# Redesigning a minibinder for NIF3

The target is NGG1p interacting factor NIF3 from Campylobacterales.

Target sequence: MPLSAWIKEREKNISKGTSMYQISFYVPKSHTELVKKAMFDAGAGSTNNSNYTNCSWQIEGEGQYMPTQKANPFIGKLGQLEIIPEHKVEMVCASEYIDEAISALKITHPYDEIAYCVIRMEAI

Starting minibinder: MKFKNLEELLAALDEEDRKKVLEIVKENPEMKGEYIIAPNPKEKKMKLYQAIFKEGEEEPEIFDLDLN

Computed backbone of the complex, before any changes:
């Protein structure tokens, strides 16, 4: 995996806007710190010209979902409510790093379908 | 990229990066489980991550290596 190829592709595709985004996502507690570290390394967790890095906020809670298909070995027509201890995590990210930050979230997250939201922040 | 074991990870790396990973694994026998490669665009590096889960601990120890 040559670094030079990645750098060249990134420079062609990077957004140079000035927007800031707030990223929020839900993650099982076992992966919270892994996901955060990969996202911070990808460029999330600081504002432009900030004196602080690796900034985030999190709260412990319970995620809830009901699968539309059941894992083996259960009764196929019964939906089963799942309740899982999770963190909700929030951090900001400059537009130039948002694509890498979201990619880092997706690749480190234990689920194949991830609950997350990206909101563009107003400059006021 | 995510890899379920060391064999899959090594198959995806060039020779130089394989040597780096093998040296680190030899020096850190507690490393096990999935391996993750993701970029650090600010430092223009590719990074290798692994979370090490110890029994009785609520937080894993995070291992990371610069692949460059």
């Amino acid at each position: 995996m040559p670094l030079s190829a990645w750098i060249k592709e990134r420079e062609k595709n990077i957004s140079k806007g000035t927007s800031m985004y707030q990223i929020s996502f839900y993650v099982p507690k076992s992966h919270t710190e892994l996901v955060k570290k990969a996202m911070f390394d990808a460029g999330a967790g600081s504002t432009n010209n900030s004196n602080y890095t690796n900034c985030s906020w999190q709260i412990e809670g319970e995620g809830q979902y009901m699968p539309t298909q059941k894992a083996n070995p259960f009764i196929g027509k019964l939906g089963q409510l799942e309740i899982i201890p999770e963190h909700k995590v929030e951090m900001v990210c400059a537009s130039e790093y948002i694509d890498e930050a979201i990619s880092a979230l997706k690749i480190t997250h234990p689920y194949d379908e991830i609950a997350y939201c990206v909101i563009r922040m107003e400059a006021i | 990229m995510k890899f379920k074991n060391l064999e899959e990870l090594l198959a995806a790396l060039d020779e130089e990066d394989r040597k780096k990973v093998l040296e680190i694994v030899k020096e850190n026998p507690e490393m096990k489980g999935e391996y993750i490669i993701a970029p650090n665009p600010k430092e223009k590096k590719m990074k290798l991550y692994q979370a090490i889960f110890k029994e009785g601990e609520e937080e894993p120890e995070i291992f990371d290596l610069d692949l460059n």

Every structure and change in binding described here is predicted, not measured.

## Round 1: Asp14Gly/Met46Arg

Problem: In the binder's loops, Asp14 has no steady target contact, while Met46 rests against target Leu3 and Trp6. What happens with glycine and arginine in their places?

Solution: Computed binding goes down, and the model cannot place the binder confidently. Arginine's charge may suit those hydrophobic neighbors poorly, or glycine may loosen its loop. Only improvements carry forward, so the starting design stays.

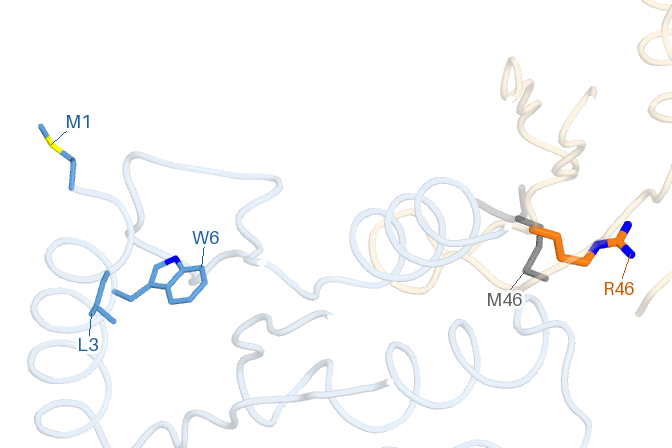
Met46Arg beside target Met1, Leu3 and Trp6, with the old side chain gray, the new one orange and target residues blue. These views use one predicted model apiece and draw its polar contacts as dashes; the text follows the consensus of the predictions, so the two can differ.

## Round 2: Ala38Val/Ile62Val

Problem: Binder Ala38, on strand 2, has no steady partner, while Ile62, on strand 4, meets target Glu33, Leu34 and Lys37. How does valine fare at both?

Solution: The pair comes out ahead in the prediction and is kept. Binder Val38 reaches target Ala38, Ala104 and Ile107, and Val62 retains target Leu34 and Lys37. Filling a hydrophobic patch plausibly helps, although neither substitution is tested alone.

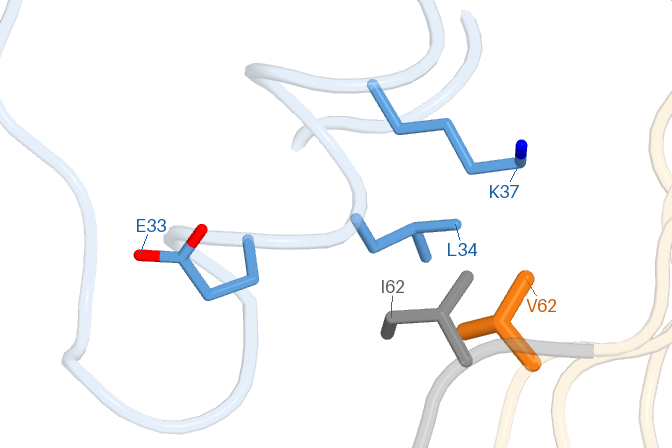
Ile62Val with target Glu33, Leu34 and Lys37.

## Round 3: Ile36Val

Problem: On binder strand 2, Ile36 now lies against target Leu34 and Thr108. Does removing one carbon matter?

Solution: By the model, this variant is less likely to bind than the best design so far. No reliable pose emerges, suggesting that isoleucine's extra reach helps seat the strand.

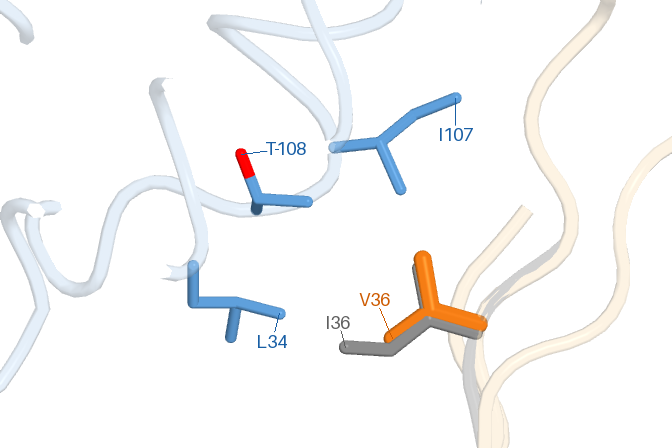
Ile36Val with target Leu34, Ile107 and Thr108.

## Round 4: Met1Ile/Ile37Asp

Problem: Binder Met1, on strand 1, grazes target Ile107, and Ile37, on strand 2, contacts target Leu3. What do isoleucine and aspartate do here?

Solution: The combination is computed to be unfavorable, and its placement is uncertain. Aspartate is the likelier cause, since it replaces a hydrophobic contact with a charge and generally suits strands poorly.

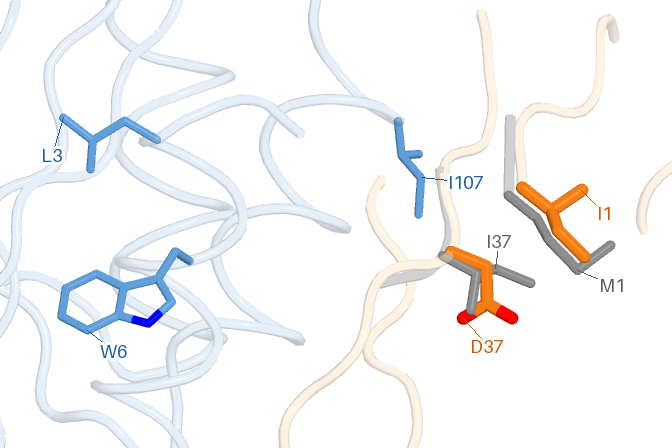
Met1Ile/Ile37Asp with target Leu3, Trp6 and Ile107.

## Round 5: Pro39Asn/Val62Gly/Asp64Glu

Problem: Binder loop residue Pro39 touches target Glu100. On strand 4, Val62 meets target Leu34 and Lys37, and Asp64 forms a salt bridge with that lysine. How does changing all three play out?

Solution: The design comes out behind in the prediction. Asn39 keeps the old contact and Glu64 keeps the salt bridge, but Gly62 loses both partners. Its missing side chain is a plausible cause.

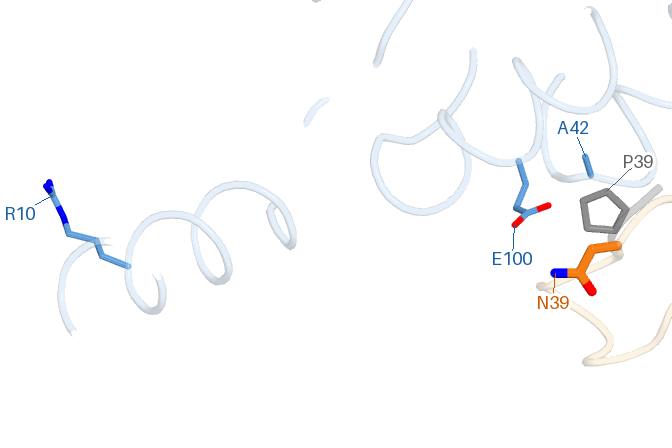
Pro39Asn with target Arg10, Ala42 and Glu100.

## Round 6: Ile37Val/Pro41Asn

Problem: Binder Ile37 contacts target Leu3, and loop residue Pro41 sits against target Ala42, Tyr97 and Glu100. What follows from a smaller strand residue and a more polar loop?

Solution: Computed binding stays about level, so neither is kept. The binder shifts, with Val37 brushing target Ile107 and the Asn41 backbone hydrogen bonding to target Glu100. New hydrogen bonds may offset lost packing.

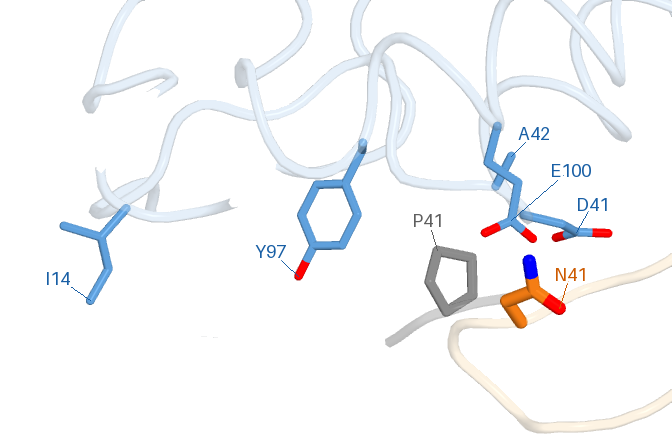
Pro41Asn with target Ile14, Asp41, Ala42, Tyr97 and Glu100.

## Round 7: Lys2Tyr/Lys44Asn/Tyr49Trp

Problem: Binder Lys2, on strand 1, skims target Ile107 and His109, while loop residue Lys44 skims target Ile7 and Glu11. Tyr49, on strand 3, lies on target Lys37 and Ala38 and hydrogen bonds to target Asp41. What does replacing the three do?

Solution: The model finds the design far less likely to bind and gives no dependable pose. Tryptophan is bulkier and lacks tyrosine's hydroxyl, which could disrupt that site, though the lysine substitutions may contribute.

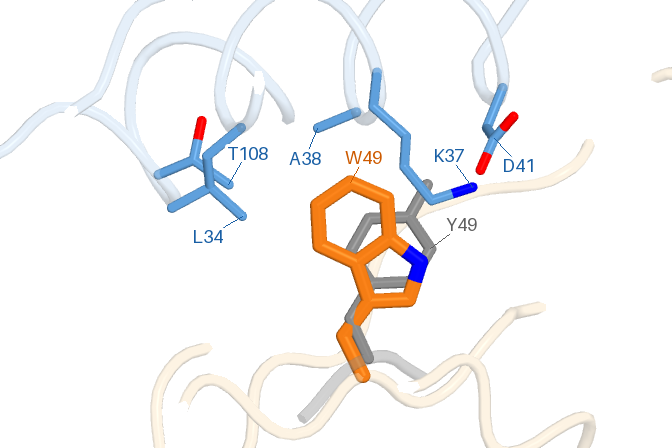
Tyr49Trp with target Leu34, Lys37, Ala38, Asp41 and Thr108.

## Round 8: Lys42Glu/Tyr49Phe

Problem: Binder loop residue Lys42 contacts target Gly43 and Tyr97 and hydrogen bonds to target Ser46. Binder Tyr49 hydrogen bonds to target Asp41. What if the first reverses charge and the second loses its hydroxyl?

Solution: Computed binding goes down sharply, leaving the complex ill defined. Phenylalanine cannot make the side-chain hydrogen bond, and glutamate may be repelled by nearby target acids. Either could explain the drop.

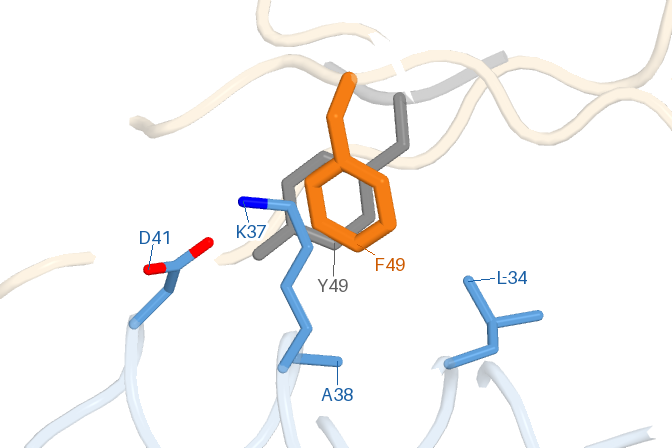
Tyr49Phe with target Leu34, Lys37, Ala38 and Asp41.

## Round 9: Lys2Leu/Lys42Tyr

Problem: Binder Lys2 lightly touches target Ile107 and His109, while Lys42 engages target Gly43, Ser46 and Tyr97. How do uncharged replacements compare?

Solution: They come out far behind in the prediction, without a trustworthy pose. Since Lys42 has more contact to lose, a rigid ring there is the stronger suspect, but the effects cannot be separated.

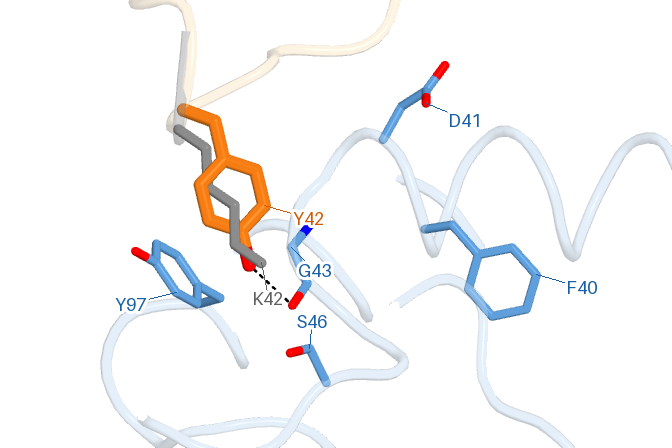
Lys42Tyr with target Phe40, Asp41, Gly43, Ser46 and Tyr97.

## Round 10: Pro41Leu

Problem: Binder Pro41 rests on target Ala42, Tyr97 and Glu100. What does a longer hydrophobic side chain change?

Solution: By the model, the design is about as likely to bind, and proline stays. Leu41 trades target Ala42 for Ile7 while keeping the other partners. Together with round 6, this suggests a tolerant position.

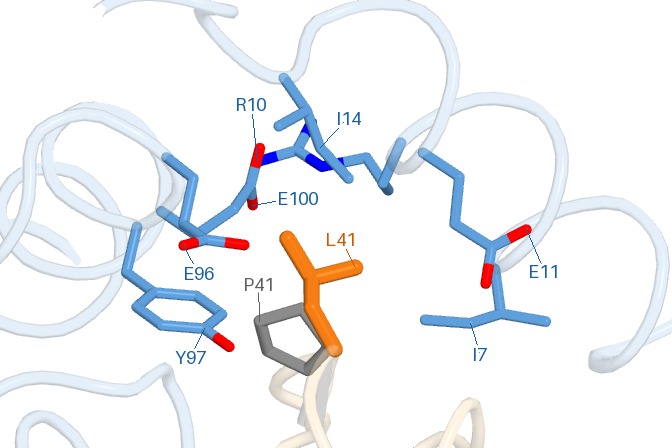
Pro41Leu among target residues including Ile7, Tyr97 and Glu100.

## Round 11: Leu13Asn/Ile36Thr/Phe53Tyr

Problem: Binder loop residue Leu13 touches target Leu3, Ile36 meets target Leu34 and Thr108, and Phe53, on strand 3, contacts target His31. What if all three become more polar?

Solution: The set is computed to be unfavorable. In a shifted pose, Asn13 loses steady contact, Thr36 trades target Leu34 for Ile107, and Tyr53 hydrogen bonds to the backbone of target Ser30. Lost hydrophobic packing may outweigh the new bonds.

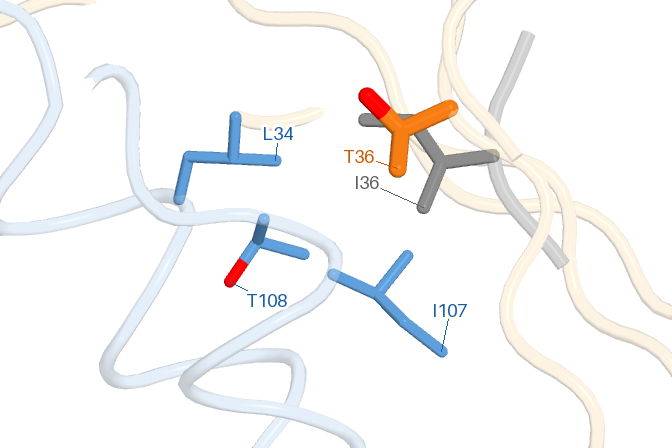
Ile36Thr with target Leu34, Ile107 and Thr108.

## Round 12: Phe53Tyr/Glu61Asp

Problem: Binder Phe53 lies against target His31, and Glu61, on strand 4, has no steady partner. How does tyrosine fare when paired with a shorter acid?

Solution: Computed binding goes up, making this the best design so far. Tyr53 only brushes target His31 and Leu34, and Asp61 still makes no lasting contact. Binder Tyr49 gains target Leu34 while Ile36 loses target Thr108, so the contacts offer no clear explanation.

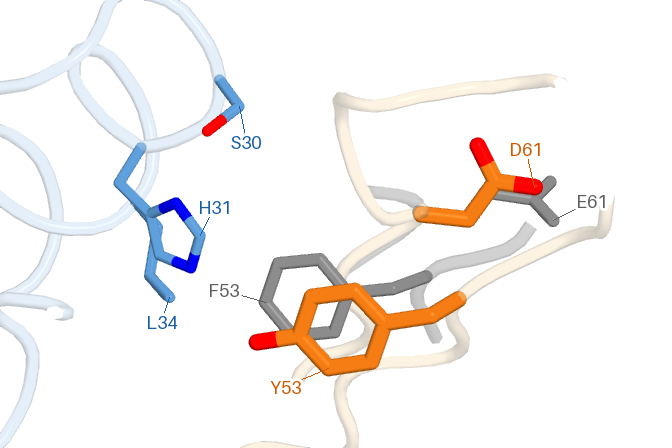
Phe53Tyr/Glu61Asp with target Ser30, His31 and Leu34.

## Round 13: Leu13Glu/Asp17His/Leu67Ala

Problem: Binder Asp17, in helix 2, contacts target Leu3 and hydrogen bonds to its backbone. In the binder's loops, Leu67 grazes that same residue and Leu13 now has no steady partner. What comes of substituting all three?

Solution: The variant comes out far behind in the prediction and cannot be placed reliably. Losing Asp17's hydrogen bond could matter, and removing two leucines might unsettle the binder's fold.

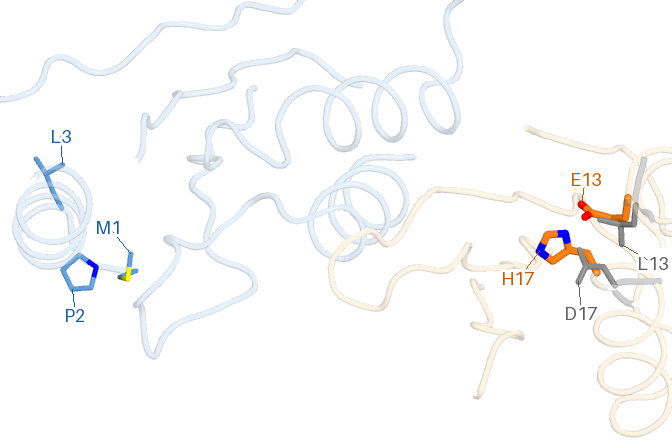
Leu13Glu/Asp17His with target Met1, Pro2 and Leu3.

## Round 14: Met46Pro/Asp64Ala

Problem: Binder Met46 contacts target Leu3 and Trp6, and Asp64 pairs with target Lys37. What happens with proline and alanine?

Solution: The design is less likely to bind, by the model. Pro46 has no steady contact, and Ala64 touches target Lys37 without a salt bridge. The pose shifts and binder Ile36 leaves target Leu34, perhaps because the charge pair helps align the strands on the target.

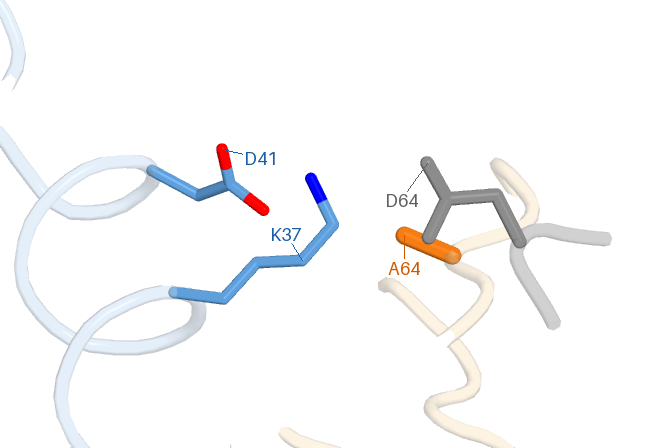
Asp64Ala with target Lys37 and Asp41.

## Round 15: Met46Pro

Problem: Binder Met46 still rests on target Leu3 and Trp6. What does proline do alone?

Solution: It is computed to be favorable and carries forward. Pro46 gives up both contacts, so contacts do not explain the gain; it may stiffen the loop in a useful shape. The comparison points to Asp64Ala as the liability in round 14.

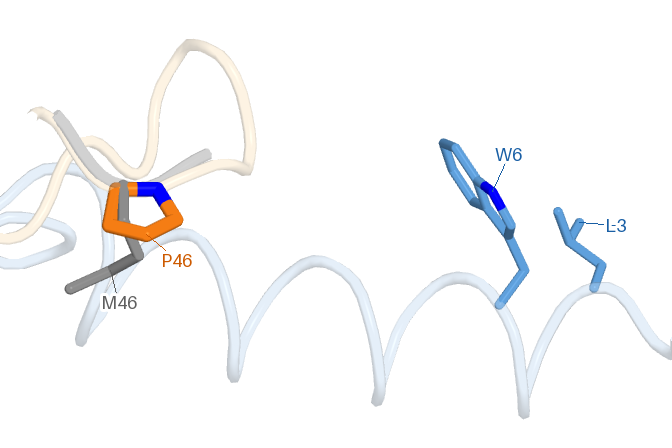
Met46Pro with target Leu3 and Trp6.

## Round 16: Asn40Asp

Problem: Binder loop residue Asn40 makes glancing contact with target Asp41. How does an acid of similar shape compare?

Solution: Computed binding goes down steeply, and no convincing pose remains. Repulsion between neighboring negative charges is the likely reason.

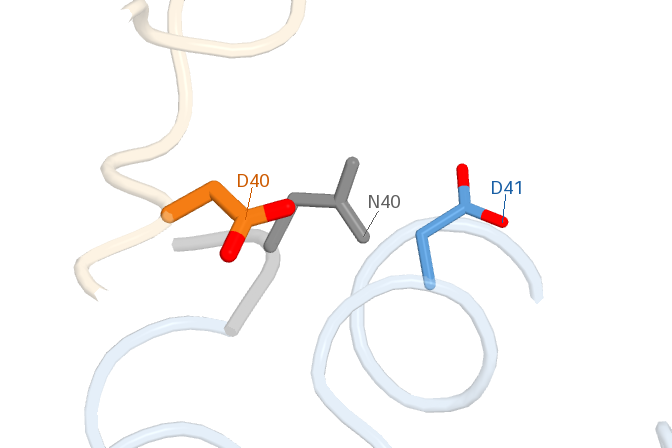
Asn40Asp with target Asp41.

## Round 17: Pro39Lys/Lys42Ile/Tyr53Asp

Problem: In the best design so far, Pro39 contacts target Glu100, Lys42 lies on target Tyr97, and Tyr53 hydrogen bonds to target His31. What results from replacing them together?

Solution: The trio is computed to be strongly unfavorable, with no settled arrangement on the target. Every design that replaces Lys42 falls far behind, which suggests it matters, but each also carries other substitutions.

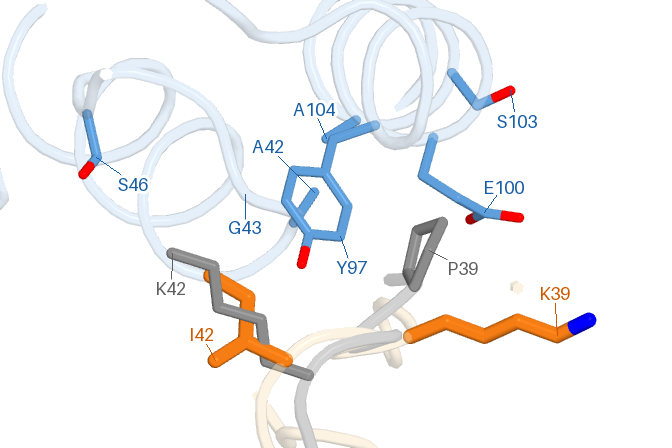
Pro39Lys/Lys42Ile among target residues including Tyr97, Glu100 and Ala104.

## Round 18: Ala12Val/Gly33Ala/Leu65Ile

Problem: Binder Ala12 in helix 1, Gly33 on strand 2 and Leu65 in a loop all lack steady target contacts. Does changing them make a difference?

Solution: This design comes out ahead in the prediction, and all three are kept. The new residues make no steady contacts either, leaving the gain unexplained at the interface. They may support the binder's own fold.

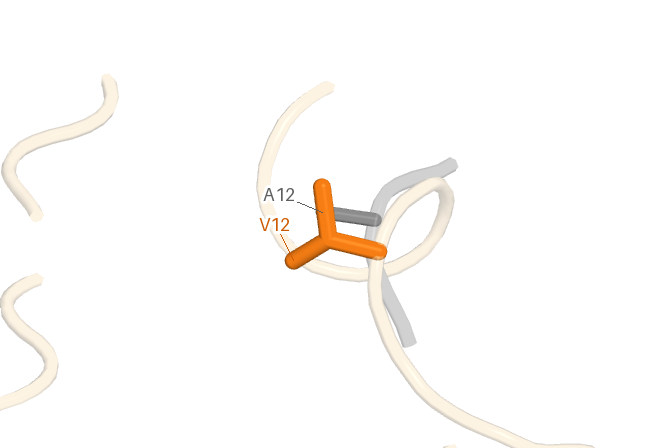
Ala12Val, with no target residue close enough to be drawn.

## Round 19: Ile36Ser/Asn40Val

Problem: Binder Ile36 sits on target Leu34, and Asn40 grazes target Asp41. What if the first turns polar and the second hydrophobic?

Solution: By the model, binding becomes far less likely. Ser36 only skims target Ile107 and Thr108, Val40 still grazes target Asp41, and binder Val38 loses target Ala38. Lost hydrophobic bulk at position 36 is a likely cause, consistent with rounds 3 and 11.

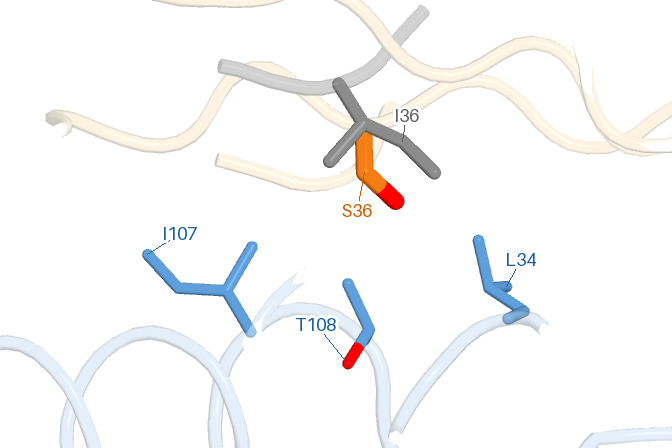
Ile36Ser with target Leu34, Ile107 and Thr108.

## The final design

The overall best comes from round 18 and carries Ala12Val/Gly33Ala/Ala38Val/Met46Pro/Phe53Tyr/Glu61Asp/Ile62Val/Leu65Ile. It comes out far ahead of the start in the prediction, with a confidently modelled interface.

Final sequence: MKFKNLEELLAVLDEEDRKKVLEIVKENPEMKAEYIIVPNPKEKKPKLYQAIYKEGEEEPDVFDIDLN

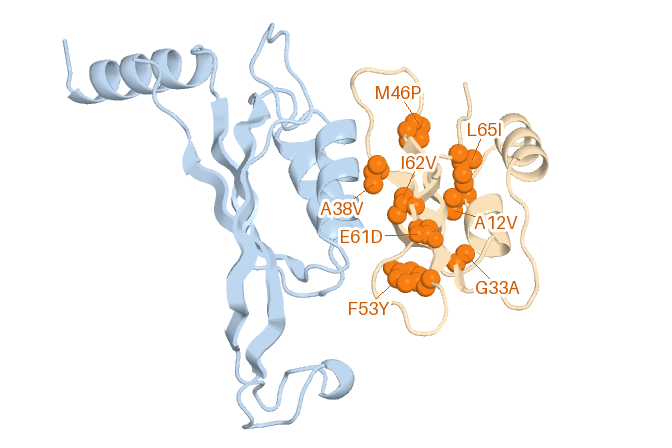
The final complex, with the target pale blue, the binder pale orange and side chains that differ from the start as orange spheres.

## What this target wants from a binder

The predictions favor hydrophobic strand residues against the target's helices: Ile36 on target Leu34, Val38 on target Ala38, Ala104 and Ile107, and Val62 on target Leu34 and Lys37. At binder position 36, even trimming to valine lowers computed binding.

Around that patch, the favored design has Tyr49 hydrogen bonding to target Asp41, Tyr53 hydrogen bonding to target His31, and Asp64 pairing with target Lys37. Its loop sets Pro39 against target Glu100 and Lys42 against target Tyr97, though the evidence for Pro39, Lys42, Tyr49 and Tyr53 comes only from combined substitutions. Binder position 41 appears tolerant, and position 46 favors proline over methionine despite the lost contacts.

The predictions argue against an acid at binder position 40, smaller or polar residues at 36, and removing the charge at 64. More tentatively, they disfavor aspartate at 37, glycine at 62, and replacing Lys42 or Tyr49.